# Designing a nanobody against a Clostridium DUF3343 protein

The target is a DUF3343 domain-containing protein from Clostridium, or possibly one domain of it.

Target sequence: MAYYNNDNKEYIVVFQSYNGAIYLYNKLLRERCKAEIISTPCRISAGCTQSIKFKCEYMDIVQKNLKLYNIPIKGIYEIVKSNKRFNYVKIM

Starting nanobody: QVQLQESGGGLVQPGGSLRLSCAASGTTISNRIMGWYRQAPGKERELVASINGSNQKFYAESVEGRFTISRDNVKNTLYLQMNSLKPEDTAMYYCRDFKYNSWGQGTQVTVSS

A model of the two together, with the target as the first chain:
Amino acid sequence: MAYYNNDNKEYIVVFQSYNGAIYLYNKLLRERCKAEIISTPCRISAGCTQSIKFKCEYMDIVQKNLKLYNIPIKGIYEIVKSNKRFNYVKIM
Amino acid sequence: QVQLQESGGGLVQPGGSLRLSCAASGTTISNRIMGWYRQAPGKERELVASINGSNQKFYAESVEGRFTISRDNVKNTLYLQMNSLKPEDTAMYYCRDFKYNSWGQGTQVTVSS
Repeated sequence: MAYYNNDNKEYIVVFQSYNGAIYLYNKLLRERCKAEIISTPCRISAGCTQSIKFKCEYMDIVQKNLKLYNIPIKGIYEIVKSNKRFNYVKIM
Repeated sequence: QVQLQESGGGLVQPGGSLRLSCAASGTTISNRIMGWYRQAPGKERELVASINGSNQKFYAESVEGRFTISRDNVKNTLYLQMNSLKPEDTAMYYCRDFKYNSWGQGTQVTVSS
């Protein structure tokens, strides 16, 4: 059986460049994608960088814009609640 | 609705090979990020490999060089070729669609002499 009640599943795009998050964010606004600029979690990257957090329903839109505009990324991470805390698991 | 069905598991000796299949219905996987996970008894489910619509691939360090993820867009099927299998690879293997957060029912892989 398939479950659909995980619409709260969230992902983070981490960028190679300092300005990647705001650049992608502006593209996503034009497509009505509800994405959020966040500080990149320290566990993922040691810099003071920004990332984009988004819900799973927007995965296709995010992937499309990353490809269309050739935006270099360090990876895409899943936000996973496991037992007593959140973890970040690289999925791409 | 999205349905994923794994197959191809079984019992194999160390050093052997298996190819897992995940047939998808209710969606086209050709441009999707898809993944294979595994769960050994008493352990958490872990990502083994993933592939996106541009055929970029990601592998867990423990399987890099031994496993290959691929996709057949005509058959709408995801594959995991597993070579040089070890007892540590013994687990239930699941495929996953990251957009819909959908999972299959799993297929058992047992590596034992």

The target's site combines a helical stretch (Met59, Asp60, Gln63, Lys67), strands (Tyr11, Glu78, Lys90, Ile91, Met92) and loop residues such as Lys9. Numbering is sequential along each chain and follows no antibody scheme. All structures and outcomes here are computed predictions, not measurements.

Each mutant carries replacements in the nanobody and is compared with the parent sequence, the best design up to that point.

## CDR2 and CDR3 near the target helix

Q: Binder Asn52 rests against target Met92, and binder Lys99 forms a salt bridge with target Asp60. Is predicted binding worse or better with Asn52→Met/Lys99→Ser?

A: Better, and this mutant becomes the parent sequence. Met52 reaches target Gln63 as well as Met92, while Ser99 hydrogen-bonds to Asp60. The backbones of binder Asn31 and Gly53 gain hydrogen bonds to Gln63. Flexible methionine and small serine may let the loops settle against the helix, though neither can be credited alone.

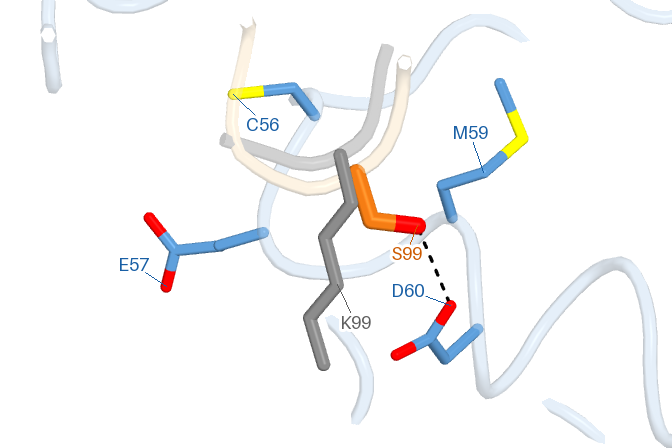
Lys99→Ser, with the old side chain gray, the new one orange, and target Cys56, Glu57, Met59 and Asp60 blue. Only one of the repeated predictions is pictured each time, with dashes for its possible hydrogen bonds; the text follows the consensus of the predictions, so the two can differ.

Q: The backbone of binder Gly53 hydrogen-bonds to target Gln63 and Lys67, and binder Tyr100 grazes target Tyr4 and Asn5. Is Gly53→Gln/Tyr100→Ile harmful or helpful to the modelled complex?

A: Very harmful. No reliable binding arrangement emerges. The loop may need glycine's small size or backbone freedom, but Ile100 could also be responsible.

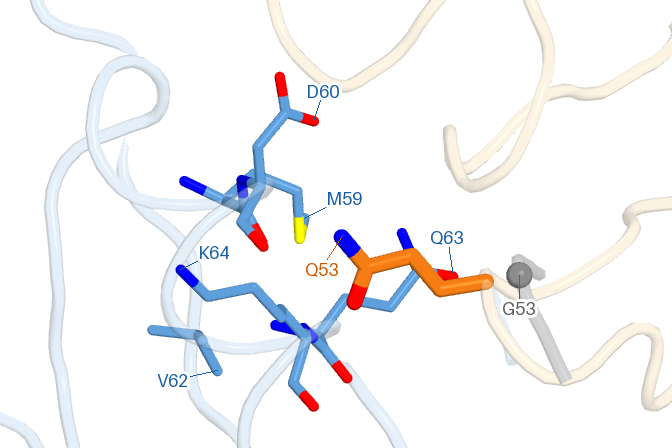
Gly53→Gln on the parent pose, near target Asp60, Gln63 and Lys64.

Q: Binder Met52 lies against target Gln63 and Met92, while binder Tyr100 brushes target Tyr4 and Asn5. Is Met52→Arg/Tyr100→Ile likely to gain or lose affinity?

A: It is predicted to lose a great deal, and the binder cannot be placed with confidence. Arginine's charge may suit this partly nonpolar spot poorly, although Ile100, shared with the previous mutant, is again a suspect.

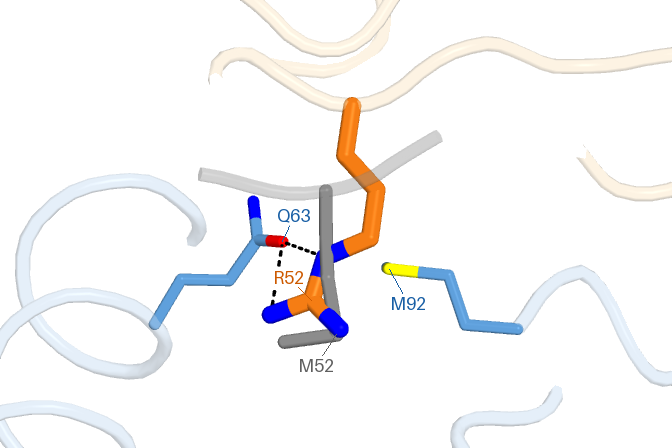
Met52→Arg beside target Gln63 and Met92.

Q: Binder Ile51 only just reaches target Met92, and binder Ser99 hydrogen-bonds to target Asp60. Does Ile51→Pro/Ser99→Leu strengthen or weaken the predicted complex?

A: It weakens it greatly, leaving the docking uncertain. Leucine has no hydroxyl to offer Asp60, and proline may distort the strand leading into CDR2.

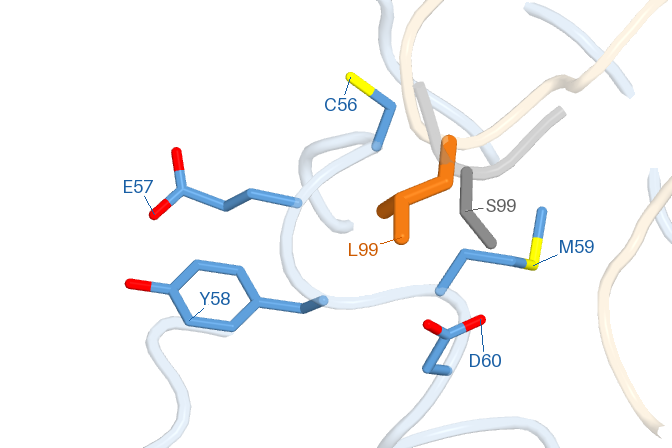
Ser99→Leu on the parent pose, near target Cys56, Met59 and Asp60.

## Along the target strands

Q: Binder Ser50 hydrogen-bonds to the backbone of target Ile91. Binder Arg96 forms a salt bridge with target Glu78, close to the target's positive Lys9. Is predicted binding diminished with Ser50→Gln/Arg96→Lys?

A: Yes, sharply, with no dependable pose. Glutamine may be too long for serine's place, and lysine, though still positive, may not reach Glu78 as arginine does.

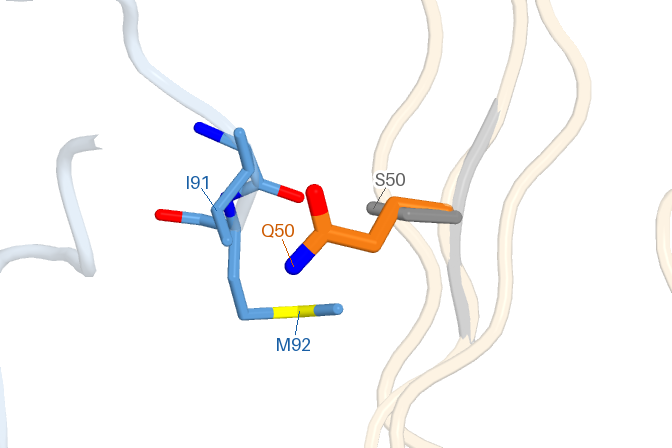
Ser50→Gln on the parent pose, beside target Ile91 and Met92.

Q: Binder Ser50 bonds to the target's Ile91 backbone, and binder Asn101 leans on target Lys9. Does Ser50→His/Asn101→His help or hurt?

A: It hurts predicted binding badly, and no convincing complex forms. A ring at position 50 may crowd the target strand, but the effect of His101 cannot be separated out.

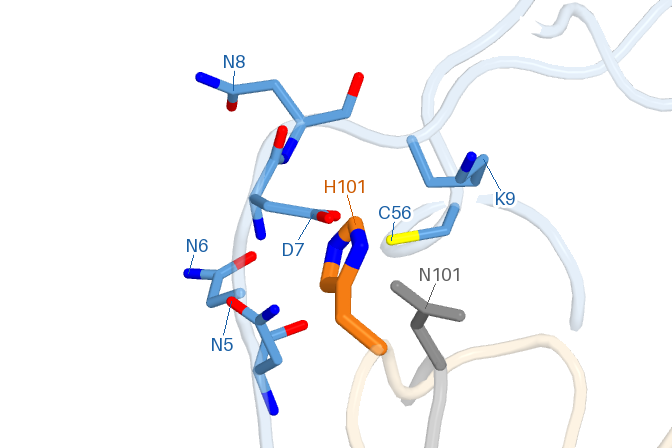
Asn101→His on the parent pose, near target Asn6, Lys9 and Cys56.

Q: Binder Lys57 skims target Met92, and binder Phe58 covers target Lys90, Ile91 and Met92. Is predicted binding worse or better with Lys57→Met/Phe58→Met?

A: Worse. Met57 makes no lasting contact, while Met58 touches the same residues as the phenylalanine did, so the contacts do little to explain the loss.

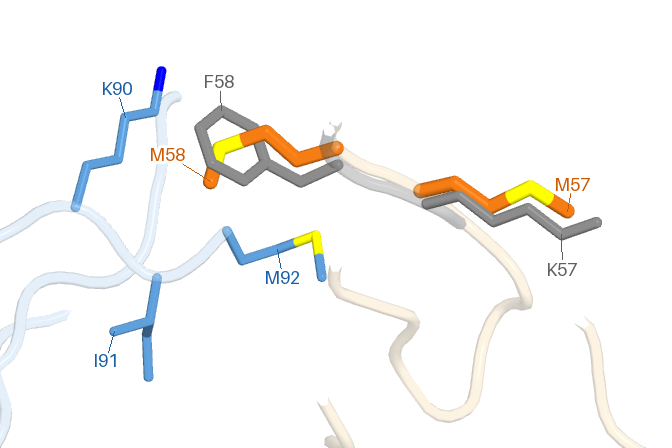
Lys57→Met/Phe58→Met beside target Lys90, Ile91 and Met92.

Q: Binder Phe58 spans target Lys90 to Met92, and binder Asn101 touches target Lys9. Is Phe58→Val/Asn101→Thr harmful or helpful to the modelled complex?

A: Harmful. Val58 reaches only Met92, and binder Gly53 loses its hydrogen bond to target Gln63. Thr101 adds target Cys56, and binder Leu47 and Arg96 gain contact with target Val89 and Lys9, respectively. These gains apparently fail to offset the losses.

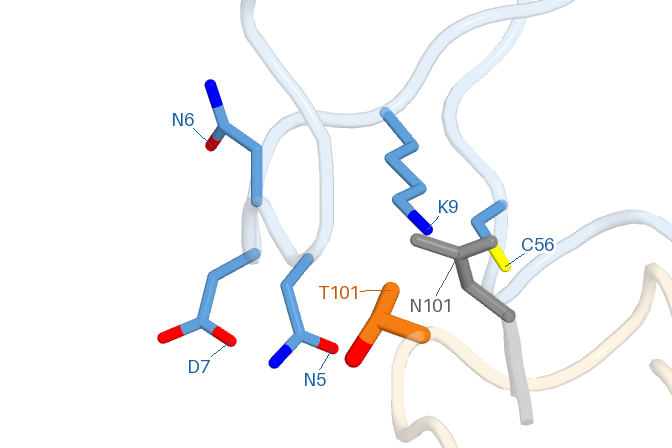
Asn101→Thr near target Asn6, Lys9 and Cys56.

Q: Binder Lys57 grazes target Met92. Binder Phe98 nestles against target Tyr11 and Ile91, with a backbone hydrogen bond to Tyr11. Is Lys57→Ile/Phe98→Trp likely to gain or lose affinity?

A: A large loss is predicted, and the binder shifts. Ile57 has no stable contact, while Trp98 meets target Tyr11, Cys56 and Met59, its backbone now bonding to target Lys9. Binder Tyr37 and Leu47 pick up target Lys90, but the binder-to-target links Arg32–Asp60, Gly53–Gln63 and Phe58–Ile91 disappear. The larger ring plausibly pushes the interface out of register.

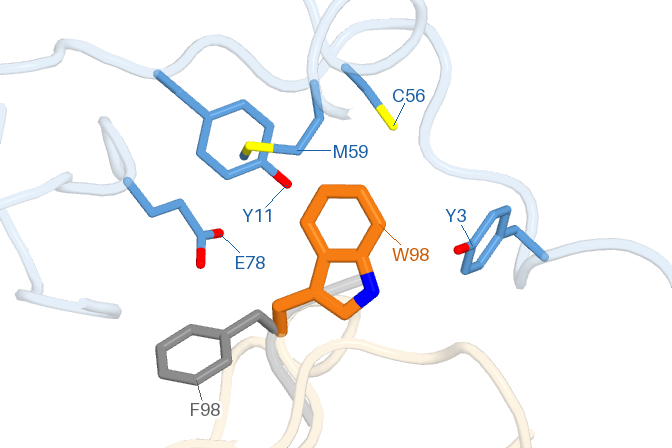
Phe98→Trp near target Tyr11, Cys56 and Met59, with the parent binder laid onto the mutant's pose.

Q: Binder Asn31 hydrogen-bonds to target Lys67 and, through its backbone, to target Gln63. Binder Ser50 bonds to the target's Ile91 backbone. Does Asn31→His/Ser50→Val strengthen or weaken the predicted complex?

A: It weakens it severely, and the binder finds no clear position. Valine's side chain cannot make serine's hydrogen bond, a plausible cause, though His31 may contribute.

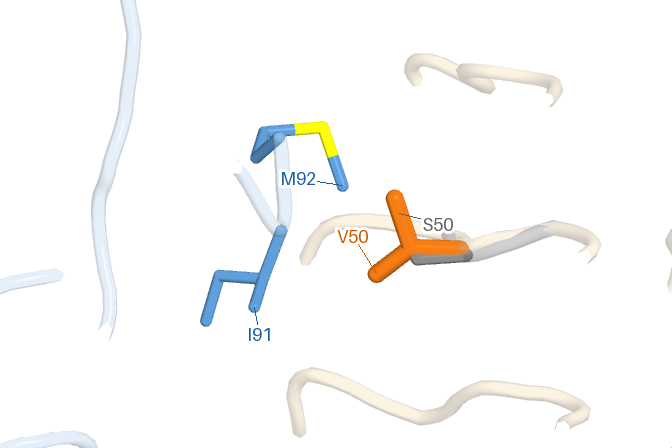
Ser50→Val on the parent pose, beside target Ile91 and Met92.

Q: Binder Phe58 lies across target Lys90, Ile91 and Met92, and binder Tyr100 lightly touches target Tyr4 and Asn5. Is predicted binding diminished with Phe58→Lys/Tyr100→Ser?

A: No, it is enhanced, and both replacements join the parent sequence. Lys58 lies against Lys90 and Met92, presumably using its hydrocarbon stem. Ser100 makes no consistent contact, but neighboring Ser99 now touches target Met59. A smaller residue at 100 may let CDR3 settle, although either replacement could account for the gain.

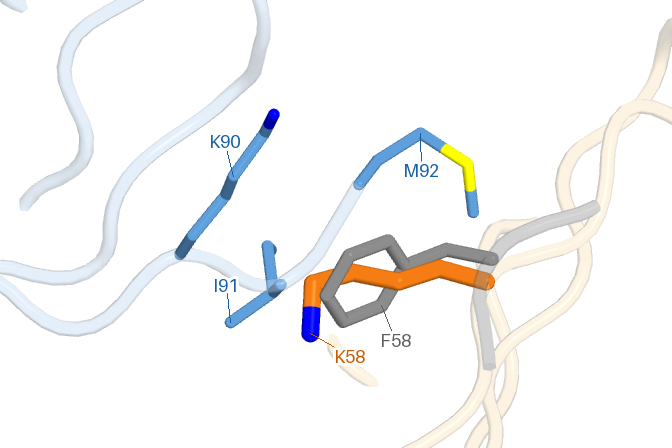
Phe58→Lys beside target Lys90, Ile91 and Met92.

## CDR1 and the patch between helix and strands

Q: Binder Ile33 sits against target Met59 and Gln63. Does Ile33→Leu help or hurt?

A: It helps predicted binding and is carried forward. Leu33 keeps Met59 and trades Gln63 for target Ile91 and Met92, while binder Asn31 loses its backbone bond to Gln63. Leucine branches farther from the backbone, which probably fits this nonpolar patch better.

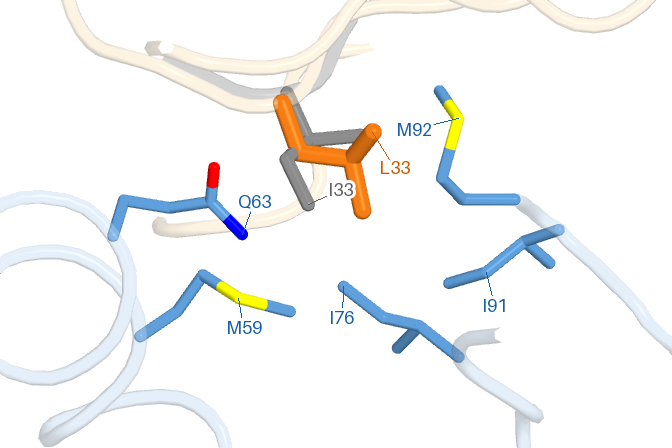
Ile33→Leu among target Met59, Gln63, Ile76, Ile91 and Met92.

Q: Binder Asn31 hydrogen-bonds to target Lys67. Is predicted binding worse or better with Asn31→Leu?

A: Neither; it is about unchanged, so the parent sequence stays. Leu31 merely brushes target Gln63, and binder Ser99 loses contact with target Met59. The Lys67 bond therefore seems to contribute little.

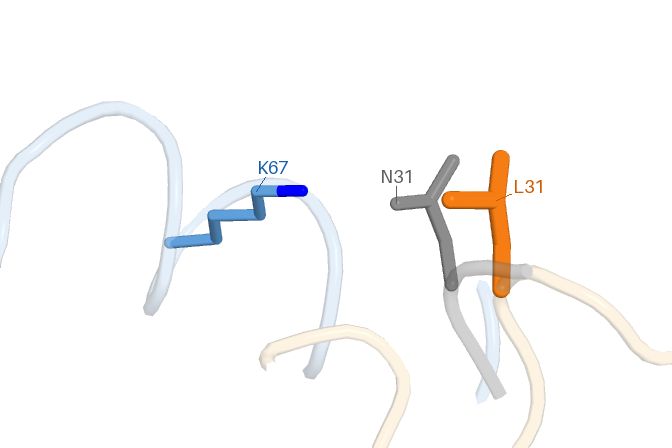
Asn31→Leu beside target Lys67.

Q: Binder Asn31 bonds to target Lys67, and binder Gln56 rests on target Met92. Is Asn31→Gly/Gln56→Ile harmful or helpful to the modelled complex?

A: Roughly neutral, and it is not kept. Gly31 grazes target Asp60 and Gln63, Ile56 scarcely reaches Met92, and binder Ser99 again loses target Met59. These contacts appear to be peripheral.

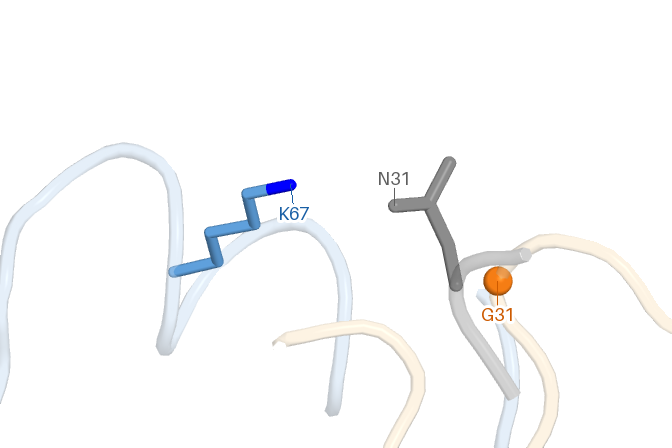
Asn31→Gly beside target Lys67.

Q: Binder Ile51 skims target Met92, while binder Phe98 contacts target Tyr11 and Ile91. Is Ile51→Pro/Phe98→Tyr likely to gain or lose affinity?

A: It is expected to lose heavily, with no trustworthy pose. Both Pro51 mutants fare this way, suggesting backbone strain, but tyrosine's hydroxyl may also be hard to accommodate.

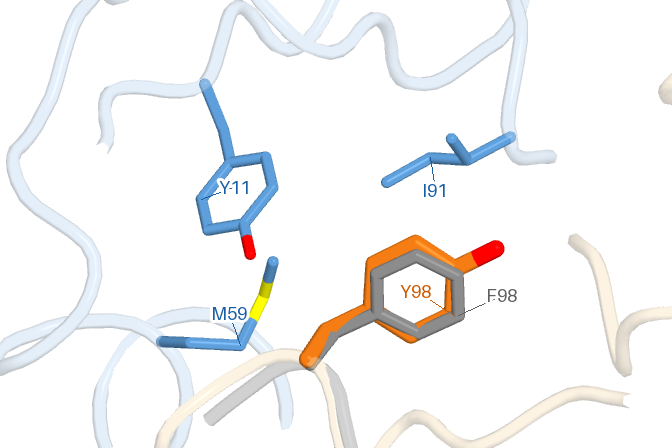
Phe98→Tyr on the parent pose, near target Tyr11, Met59 and Ile91.

Q: Binder Leu33 touches target Met59, Ile91 and Met92, and binder Arg96 pairs with target Glu78 near target Lys9. Does Leu33→Phe/Arg96→Leu strengthen or weaken the predicted complex?

A: It weakens it greatly, leaving the binder's placement unresolved. Leu96 cannot form the salt bridge, and phenylalanine may overfill the patch. Any relief of repulsion from Lys9 seems insufficient to compensate.

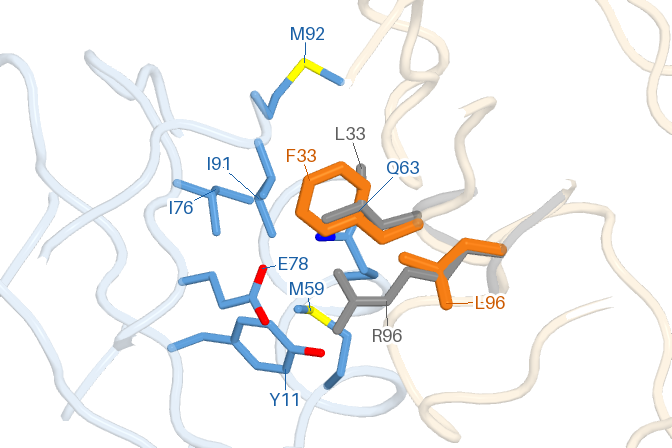
Leu33→Phe/Arg96→Leu on the parent pose, near target Met59, Glu78, Ile91 and Met92.

## The whole interface

The best design is the mutant that introduces Leu33, carrying Ile33→Leu/Asn52→Met/Phe58→Lys/Lys99→Ser/Tyr100→Ser in all. It is predicted to bind far better than the starting nanobody, with a confidently modelled interface.

Final sequence: QVQLQESGGGLVQPGGSLRLSCAASGTTISNRLMGWYRQAPGKERELVASIMGSNQKKYAESVEGRFTISRDNVKNTLYLQMNSLKPEDTAMYYCRDFSSNSWGQGTQVTVSS

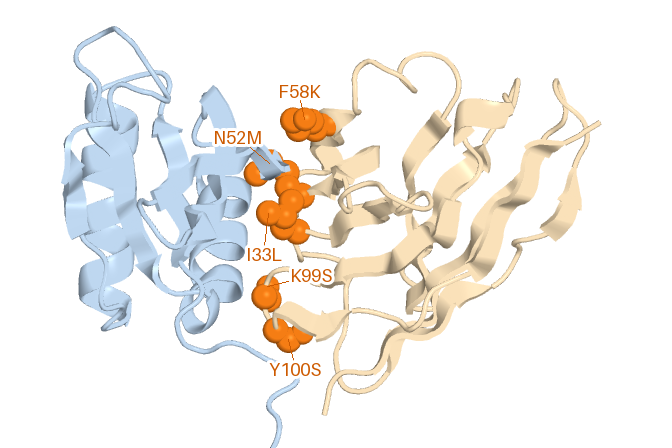
The final complex, with the target pale blue, the binder pale orange and side chains that differ from the start as orange spheres.

The predictions favor a binder that covers target Tyr11, Met59, Ile91 and Met92 with closely fitting nonpolar side chains: leucine at 33, methionine at 52 and phenylalanine at 98. Only the benefit of Leu33 is shown in isolation. Around them, the favored polar binder-to-target links are Ser50 to the Ile91 backbone, Arg96 to Glu78, Arg32 and Ser99 to Asp60, and the Gly53 backbone to Gln63. Binder Lys58 and Ser100 are favored as a pair, while position 31 tolerates leucine or glycine.

The predictions argue against proline at binder position 51, isoleucine at 100, bulkier residues at 33, 50, 53 or 98, and replacing Arg96. Each of these warnings rests on paired replacements, so the blame on any one position remains an inference.